Interviewer: The target is a DUF2147 domain-containing protein from Alphaproteobacteria.

Target sequence: MTVRGFGAALLLAGACTFSAVQPAAADTSSPGGKWRIYHPQSGQPHMIIEIEEKGGALEGHIVELADGPKDAVCWSCSGENHNKPLAGMKIIWDARQDGQGWSGALLRPATGMVSPAYFELVPGGAALQMTTGRGPLRVTQKWERIE

Starting binder sequence: MRRRREKMTFVVGVTPPGDDFVYPYPGALTLEEAIALVAAVARDDGADEETVRRAAEAARRAAEELERNPEPRKIRFEVGGRTYYLFAVPSWLA

Predicted starting complex, target first:
């Protein structure tokens, strides 16, 4: 009795909940989720990352590379990331709310260098704008939400 | 068996005094684009034109050295009290 009523009712009747029970996972007002990054010049897919909120800060890691060797490593990284696989590598950390967005650290896999970055959702939550650099090196990119 | 060399591109970075992070320009830069960007950074930092030319010349030497070696690597150089990096990286990673 419990198994049948539990399964059937939960699947059909539960659809009326506000989905408020999963605000962090389904909330497009949050940077949490999976994002596609594009090569800035060619516009081709580059990688997918996943951003999670942990302890009031955002963290992000590479889920997969769209091109290049699947076993590619961070040759240029220092410390524990030196020669570690790019897939699975944490590249965003300590990103805390800062005005309308989030400010934290970003590791650039191509160079292994870490720099400050600012993240802000585009209204609607379908894109995440990432800004880094200063002066002539300042860049802004849009990352596309895929989850 | 055919062997294909990875297409390499340049990335420019500057490390502010007293820290270890870099302000990189993403994307593929040609040799001339990388040199021009180093000059632009030097001007933005207030260097005089002699120092700007020295920075551009150092960047050219670094870029030419990186082209002689097909593997990813970086060259650090200082001009006018400022630290620059020139990276050679695979284009698919830039």

Designer: Every structure and effect here is a computational prediction, judged at the interface rather than measured.

Interviewer: The first round puts A28E, P72I and W92E into the binder's loops. What happens?

Designer: Predicted affinity falls sharply. Originally, A28's backbone hydrogen-bonds to target Q41, P72 rests on target W75, and W92 lies against target D67, G68, P69 and A72. The variant cannot be placed reliably. Swapping a large ring for an acid near D67 may hurt, but no mutation is isolated.

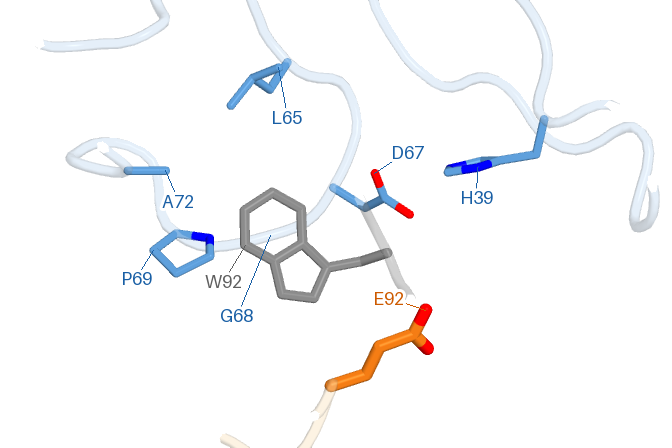
W92E overlaid on the earlier pose near target D67, G68, P69 and A72, with the old side chain gray, the new orange and target residues blue. Only one of the repeated predictions is pictured each time, with dashes for its possible hydrogen bonds; the discussion ignores those that don't recur across predictions.

Interviewer: Back on the starting design, what about F21L, in a loop?

Designer: Predicted binding is essentially unchanged. Leucine keeps the phenylalanine's contact with target P116 and loses S115, so a smaller hydrophobic group seems sufficient.

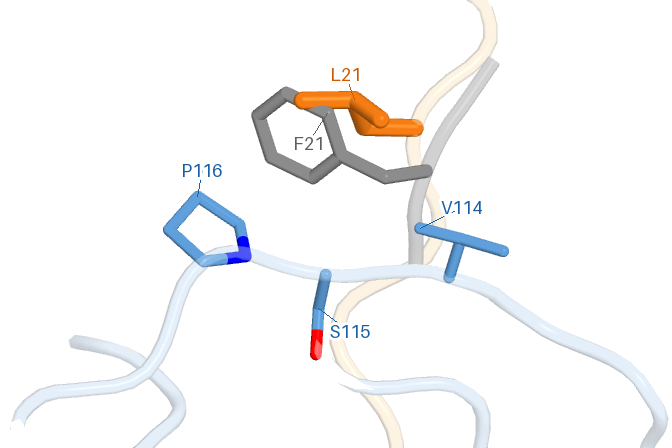
F21L beside target V114, S115 and P116.

Interviewer: And P24Y, in the same loop?

Designer: Predicted affinity holds about level. Proline sits against target R108, whereas tyrosine only grazes R108 and L137, so its bulk adds little. Binder P26 trades target V139 for P40.

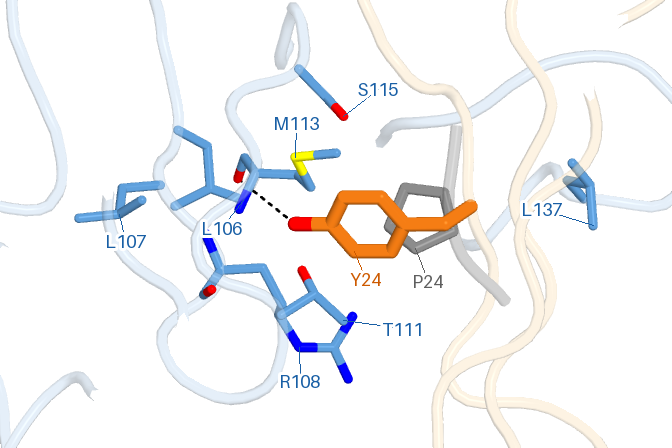
P24Y near target R108 and L137.

Interviewer: What does R73M do in the second strand?

Designer: It leaves predicted binding much the same. Both side chains merely brush target W75, suggesting the charge matters little here.

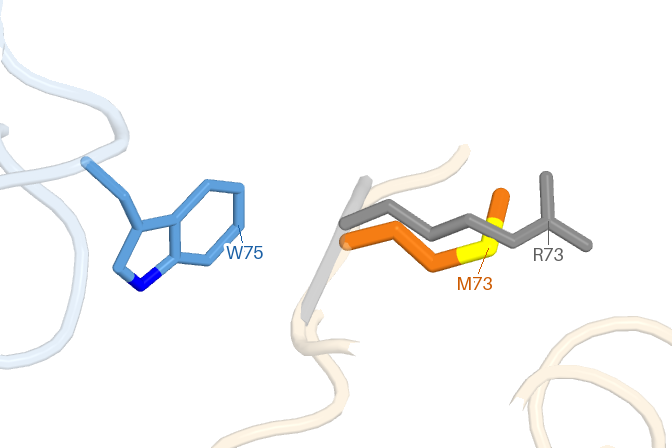
R73M beside target W75.

Interviewer: And its loop neighbor, with P72R?

Designer: There is no clear change in predicted affinity. Arginine gives up the proline's contact with target W75 and finds no lasting partner. Binder M8 reaches W75 instead, perhaps compensating.

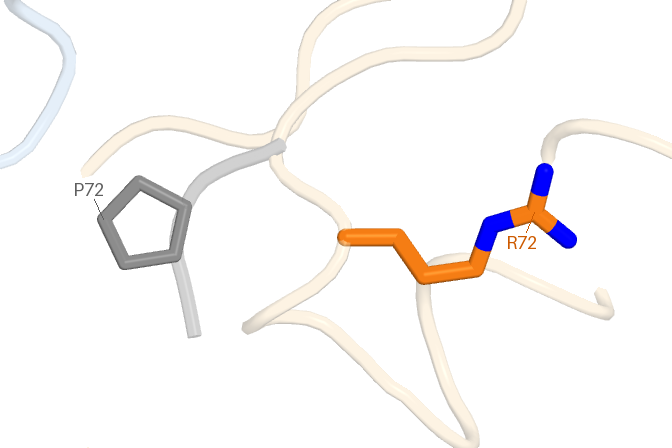
P72R with the old binder overlaid on the new pose, and no target residue near enough to draw.

Interviewer: How does F87M fare in the third strand?

Designer: It is predicted to diminish binding. Phenylalanine covers target T111 and M113, while methionine touches T111 and W75. Binder Y25 also loses target V139. A flat, rigid ring may fit this patch better than a flexible chain.

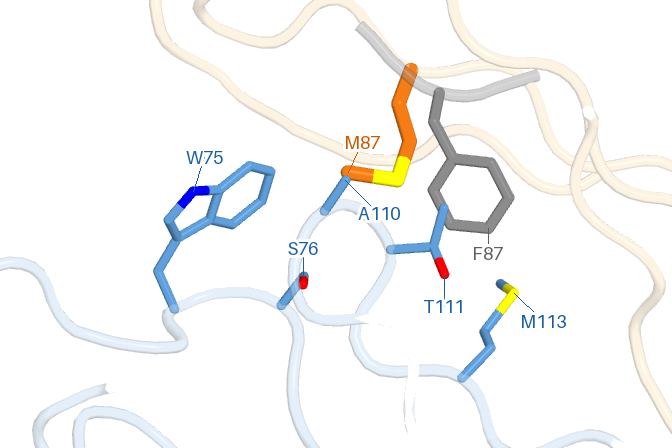
F87M among target W75, T111 and M113.

Interviewer: And F87S?

Designer: Predicted binding is reduced. Serine hardly reaches target T111 and M113. New hydrogen bonds, from binder Y25 to target R108 and binder K74 to the T111 backbone, apparently cannot replace the ring's nonpolar surface.

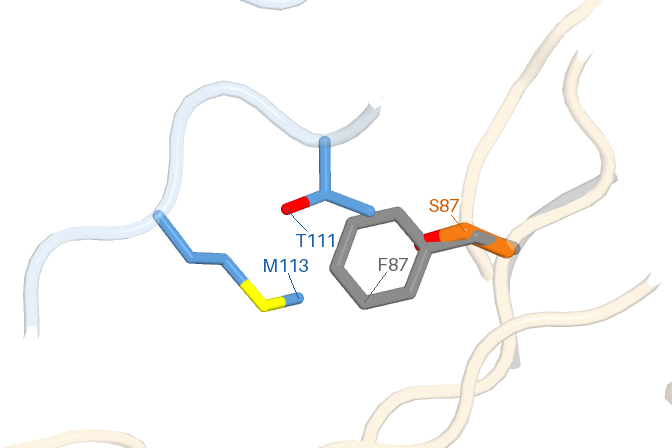
F87S beside target T111 and M113.

Interviewer: What about A40R, in the first helix?

Designer: Predicted affinity stays about where it is. Alanine nestles against target P136, but arginine makes no persistent contact, and binder L37 and V41 lose target L137 and P136, respectively. Gains elsewhere, including binder P16 against L137, may offset that.

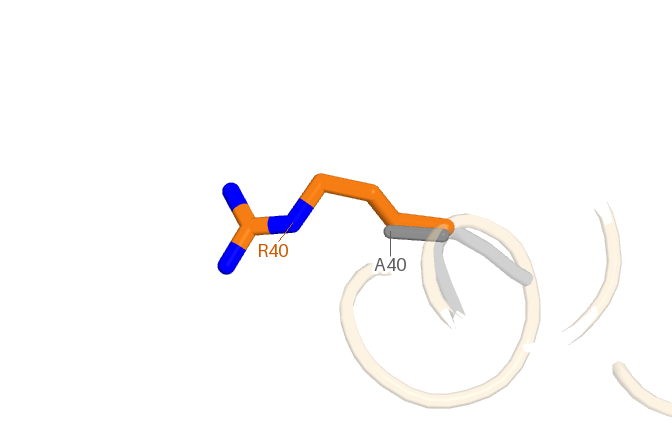
A40R with the old binder overlaid on the new pose, and no target residue within drawing range.

Interviewer: Next come Y23T, A28H and F87Q together.

Designer: Predicted affinity falls. The loop residue Y23 spans target P116, G133 and R134, while threonine meets G133 and L137. H28 keeps the backbone bond to target Q41 and leans against it. Q87 retains target T111 and hydrogen-bonds to S76, but loses M113. Removing two aromatic rings is a plausible cause, though the effects cannot be separated.

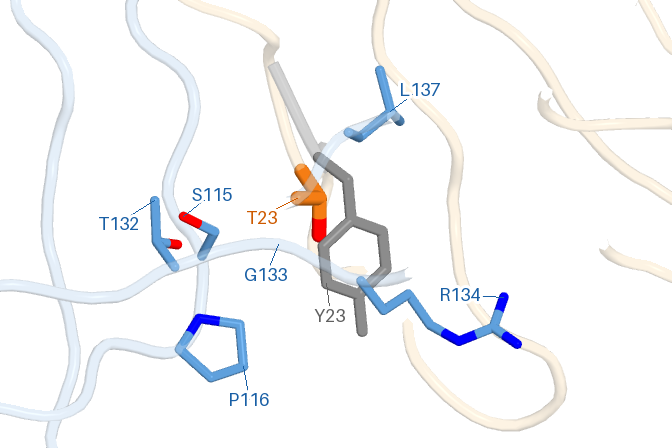
Y23T near target P116, G133, R134 and L137.

Interviewer: And P24G, L37F and F87L?

Designer: Predicted binding is about unchanged. Glycine replaces proline's contact with target R108 by a backbone hydrogen bond. F37, in the helix, keeps target P136 and L137, while L87 holds T111 without M113. Binder D44 and D45 gain salt bridges to target R134, possibly balancing that loss.

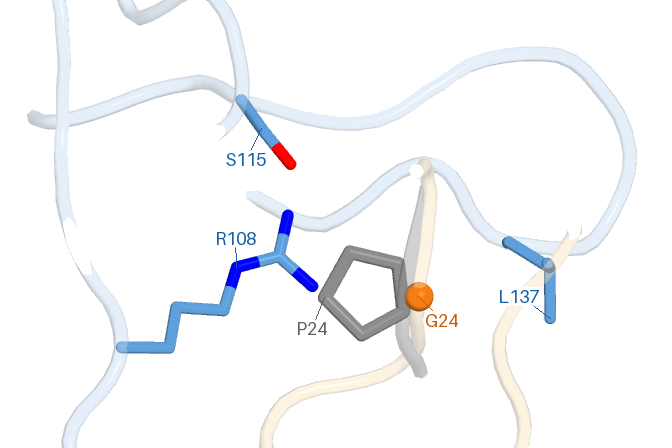
P24G near target R108, S115 and L137.

Interviewer: What does A28R do alone?

Designer: It is predicted to boost binding. The backbone bond to target Q41 remains, and arginine adds a hydrogen bond to target H39. Its long polar side chain probably accounts for the gain, despite lost contacts elsewhere with target T111, L137 and V139. This becomes the best design so far.

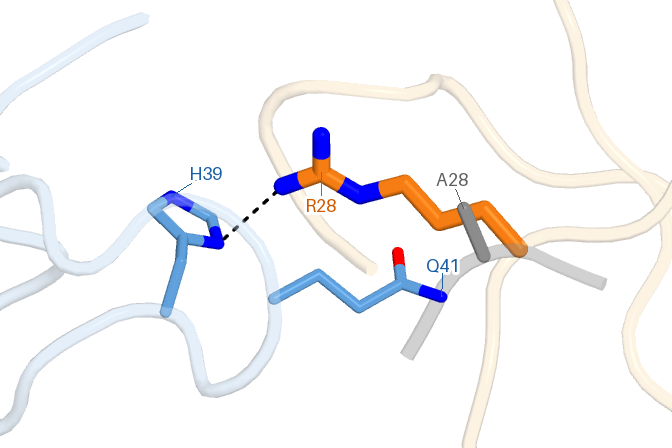
A28R beside target H39 and Q41.

Interviewer: Building on that, what about A94Q, at the binder's tail end?

Designer: Predicted binding is reduced. Alanine only skims target H39 and A110, whereas glutamine hydrogen-bonds to H39 and H46 and touches P40. But binder R28 loses its bonds to H39 and Q41, and binder L93 its backbone bond to H46. The glutamine seems to compete for partners already in use.

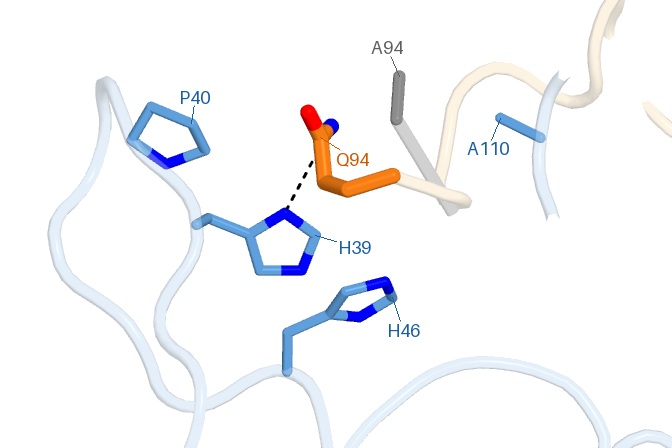
A94Q among target H39, P40, H46 and A110.

Interviewer: With R28 still in place, what about P24D?

Designer: Predicted affinity hardly moves. Where proline simply touches target R108, aspartate adds a salt bridge and a backbone hydrogen bond, and also hydrogen-bonds to target T111. The charges match, but binder D19 loses its salt bridge to target R134, which may cancel the benefit. The mutation is not kept.

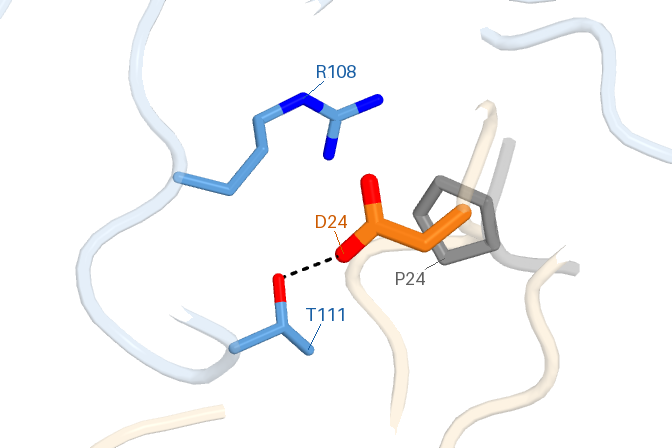
P24D beside target R108 and T111.

Interviewer: How about Y23E, P24Y and F87Q?

Designer: Predicted affinity drops steeply. E23 forms a salt bridge with target R134 but gives up the tyrosine's contacts with S115, P116 and L137. Y24 moves from target R108 to T111 and M113. Q87 loses M113 while hydrogen-bonding to target S76 and the A110 backbone. Again, polar replacements for both rings seem a poor trade, though none is isolated.

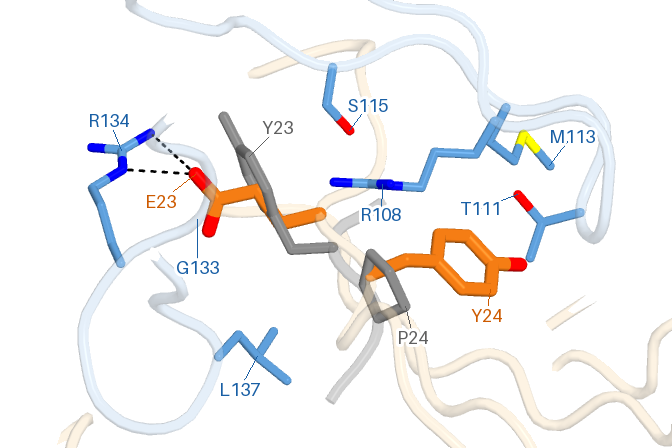
Y23E and P24Y near target R108, T111, M113 and R134.

Interviewer: And F21Y, R73G and L93E?

Designer: They are predicted to diminish binding greatly. Beforehand, F21 touches target S115 and P116, R73 touches target W75, and L93, in the tail loop, sits among target L86, P109 and A110. Afterward, no dependable binding arrangement emerges. An acid in that nonpolar patch could be costly, as could glycine in a strand, but the cause is unresolved.

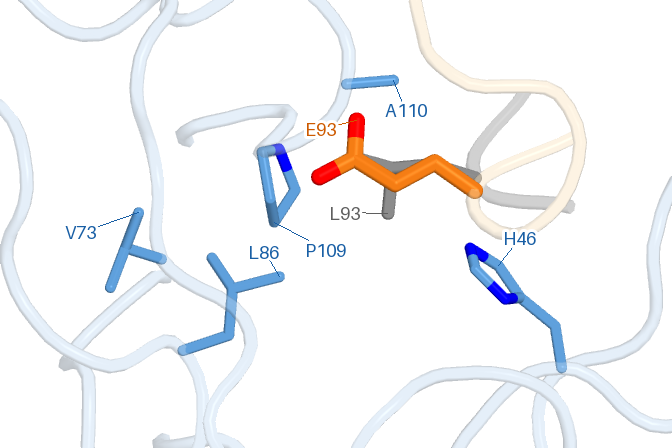
L93E near target L86, P109 and A110.

Interviewer: What follows from D19N, R28Q and F87L?

Designer: Predicted binding stays comparable, although the binder shifts. Neutral N19 loses the loop's salt bridge to target R134. Q28 still hydrogen-bonds to target H39 and trades the Q41 bond for one to the S42 backbone, hinting that polar reach matters more than charge there. L87 keeps target T111 and swaps M113 for W75.

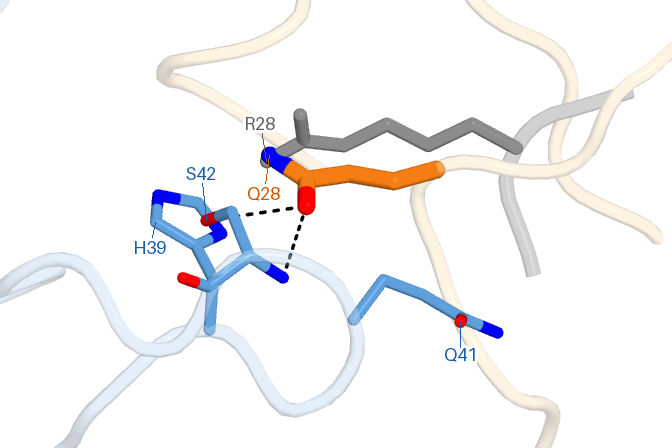
R28Q beside target H39, Q41 and S42.

Interviewer: And V14D, P24D and P26T?

Designer: Predicted binding is improved, with a shift in pose. In the first strand, D14 keeps valine's contact with target L137 and gains a salt bridge to R134, while binder D19 loses its own. D24 again bonds to target R108 and T111. T26, in the same loop, exchanges target V139 for a hydrogen bond to R108, and binder Y25 picks up V139.

P24D alone makes little difference, so the gain probably needs one or both companions, which also engage these arginines. All three join R28 in the best design so far.

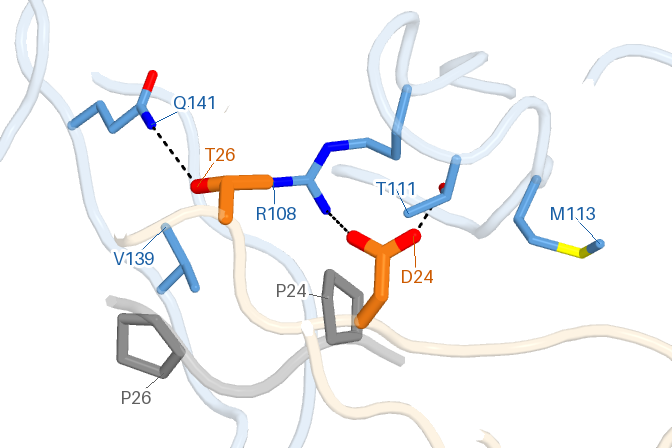
P24D and P26T near target R108, T111 and V139.

Interviewer: From there, what about D14S, R82V and F87M?

Designer: Predicted affinity is roughly steady, so they are not adopted. S14 replaces the salt bridge to target R134 with a hydrogen bond and loses L137. V82, in the third strand, makes no stable contact but removes a positive charge near R134, perhaps offsetting that. This time M87 keeps both target T111 and M113, so methionine's effect may depend on its surroundings.

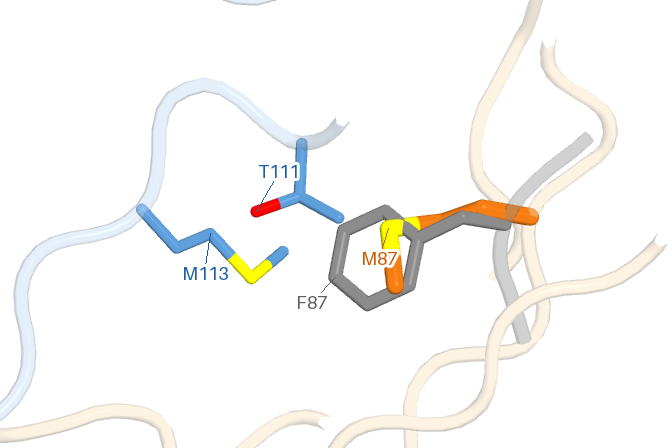
F87M beside target T111 and M113.

Interviewer: Which design comes out best overall?

Designer: The one carrying V14D, P24D, P26T and A28R. Its predicted binding is improved over the start, and its interface is modelled with confidence.

Final sequence: MRRRREKMTFVVGDTPPGDDFVYDYTGRLTLEEAIALVAAVARDDGADEETVRRAAEAARRAAEELERNPEPRKIRFEVGGRTYYLFAVPSWLA

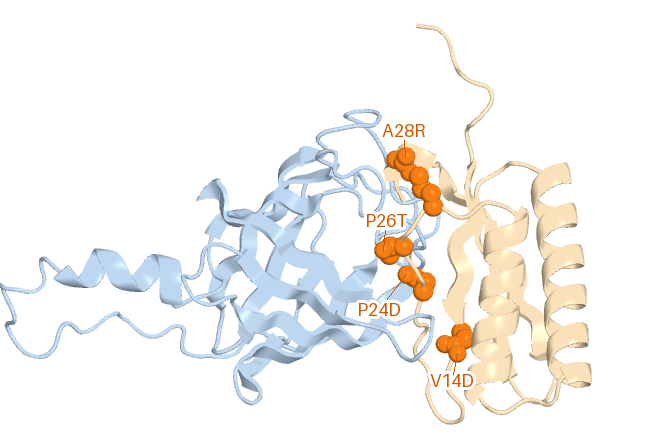
The final complex, with the target pale blue, the binder pale orange and side chains that differ from the start as orange spheres.

Interviewer: What does this target want from a binder?

Designer: The predictions favor acidic and polar partners for the target's arginines: binder D14 and D45 at R134, and D24 and T26 at R108. At binder position 28 they favor a long polar side chain near target H39 and Q41, although only the backbone bond to Q41 persists in the final design.

They also favor keeping nonpolar coverage: binder F87 over target T111 and M113, Y23 by P116 and G133, and the helix's L37 and V41 against P136 and L137. Binder W92 lies against target L65, G68, P69 and A72, with L93 by P109 and A110. Leucine at 87 is tolerated in combinations, while positions 21, 40, 72 and 73 each accept the single mutation tried.

The predictions disfavor small or polar residues at 87 and glutamine at 94. Polar replacements for Y23 and acids at 92 or 93 also look risky, though that evidence comes only from combined mutations. New hydrogen bonds and salt bridges seem most useful when they leave the nonpolar contacts largely intact.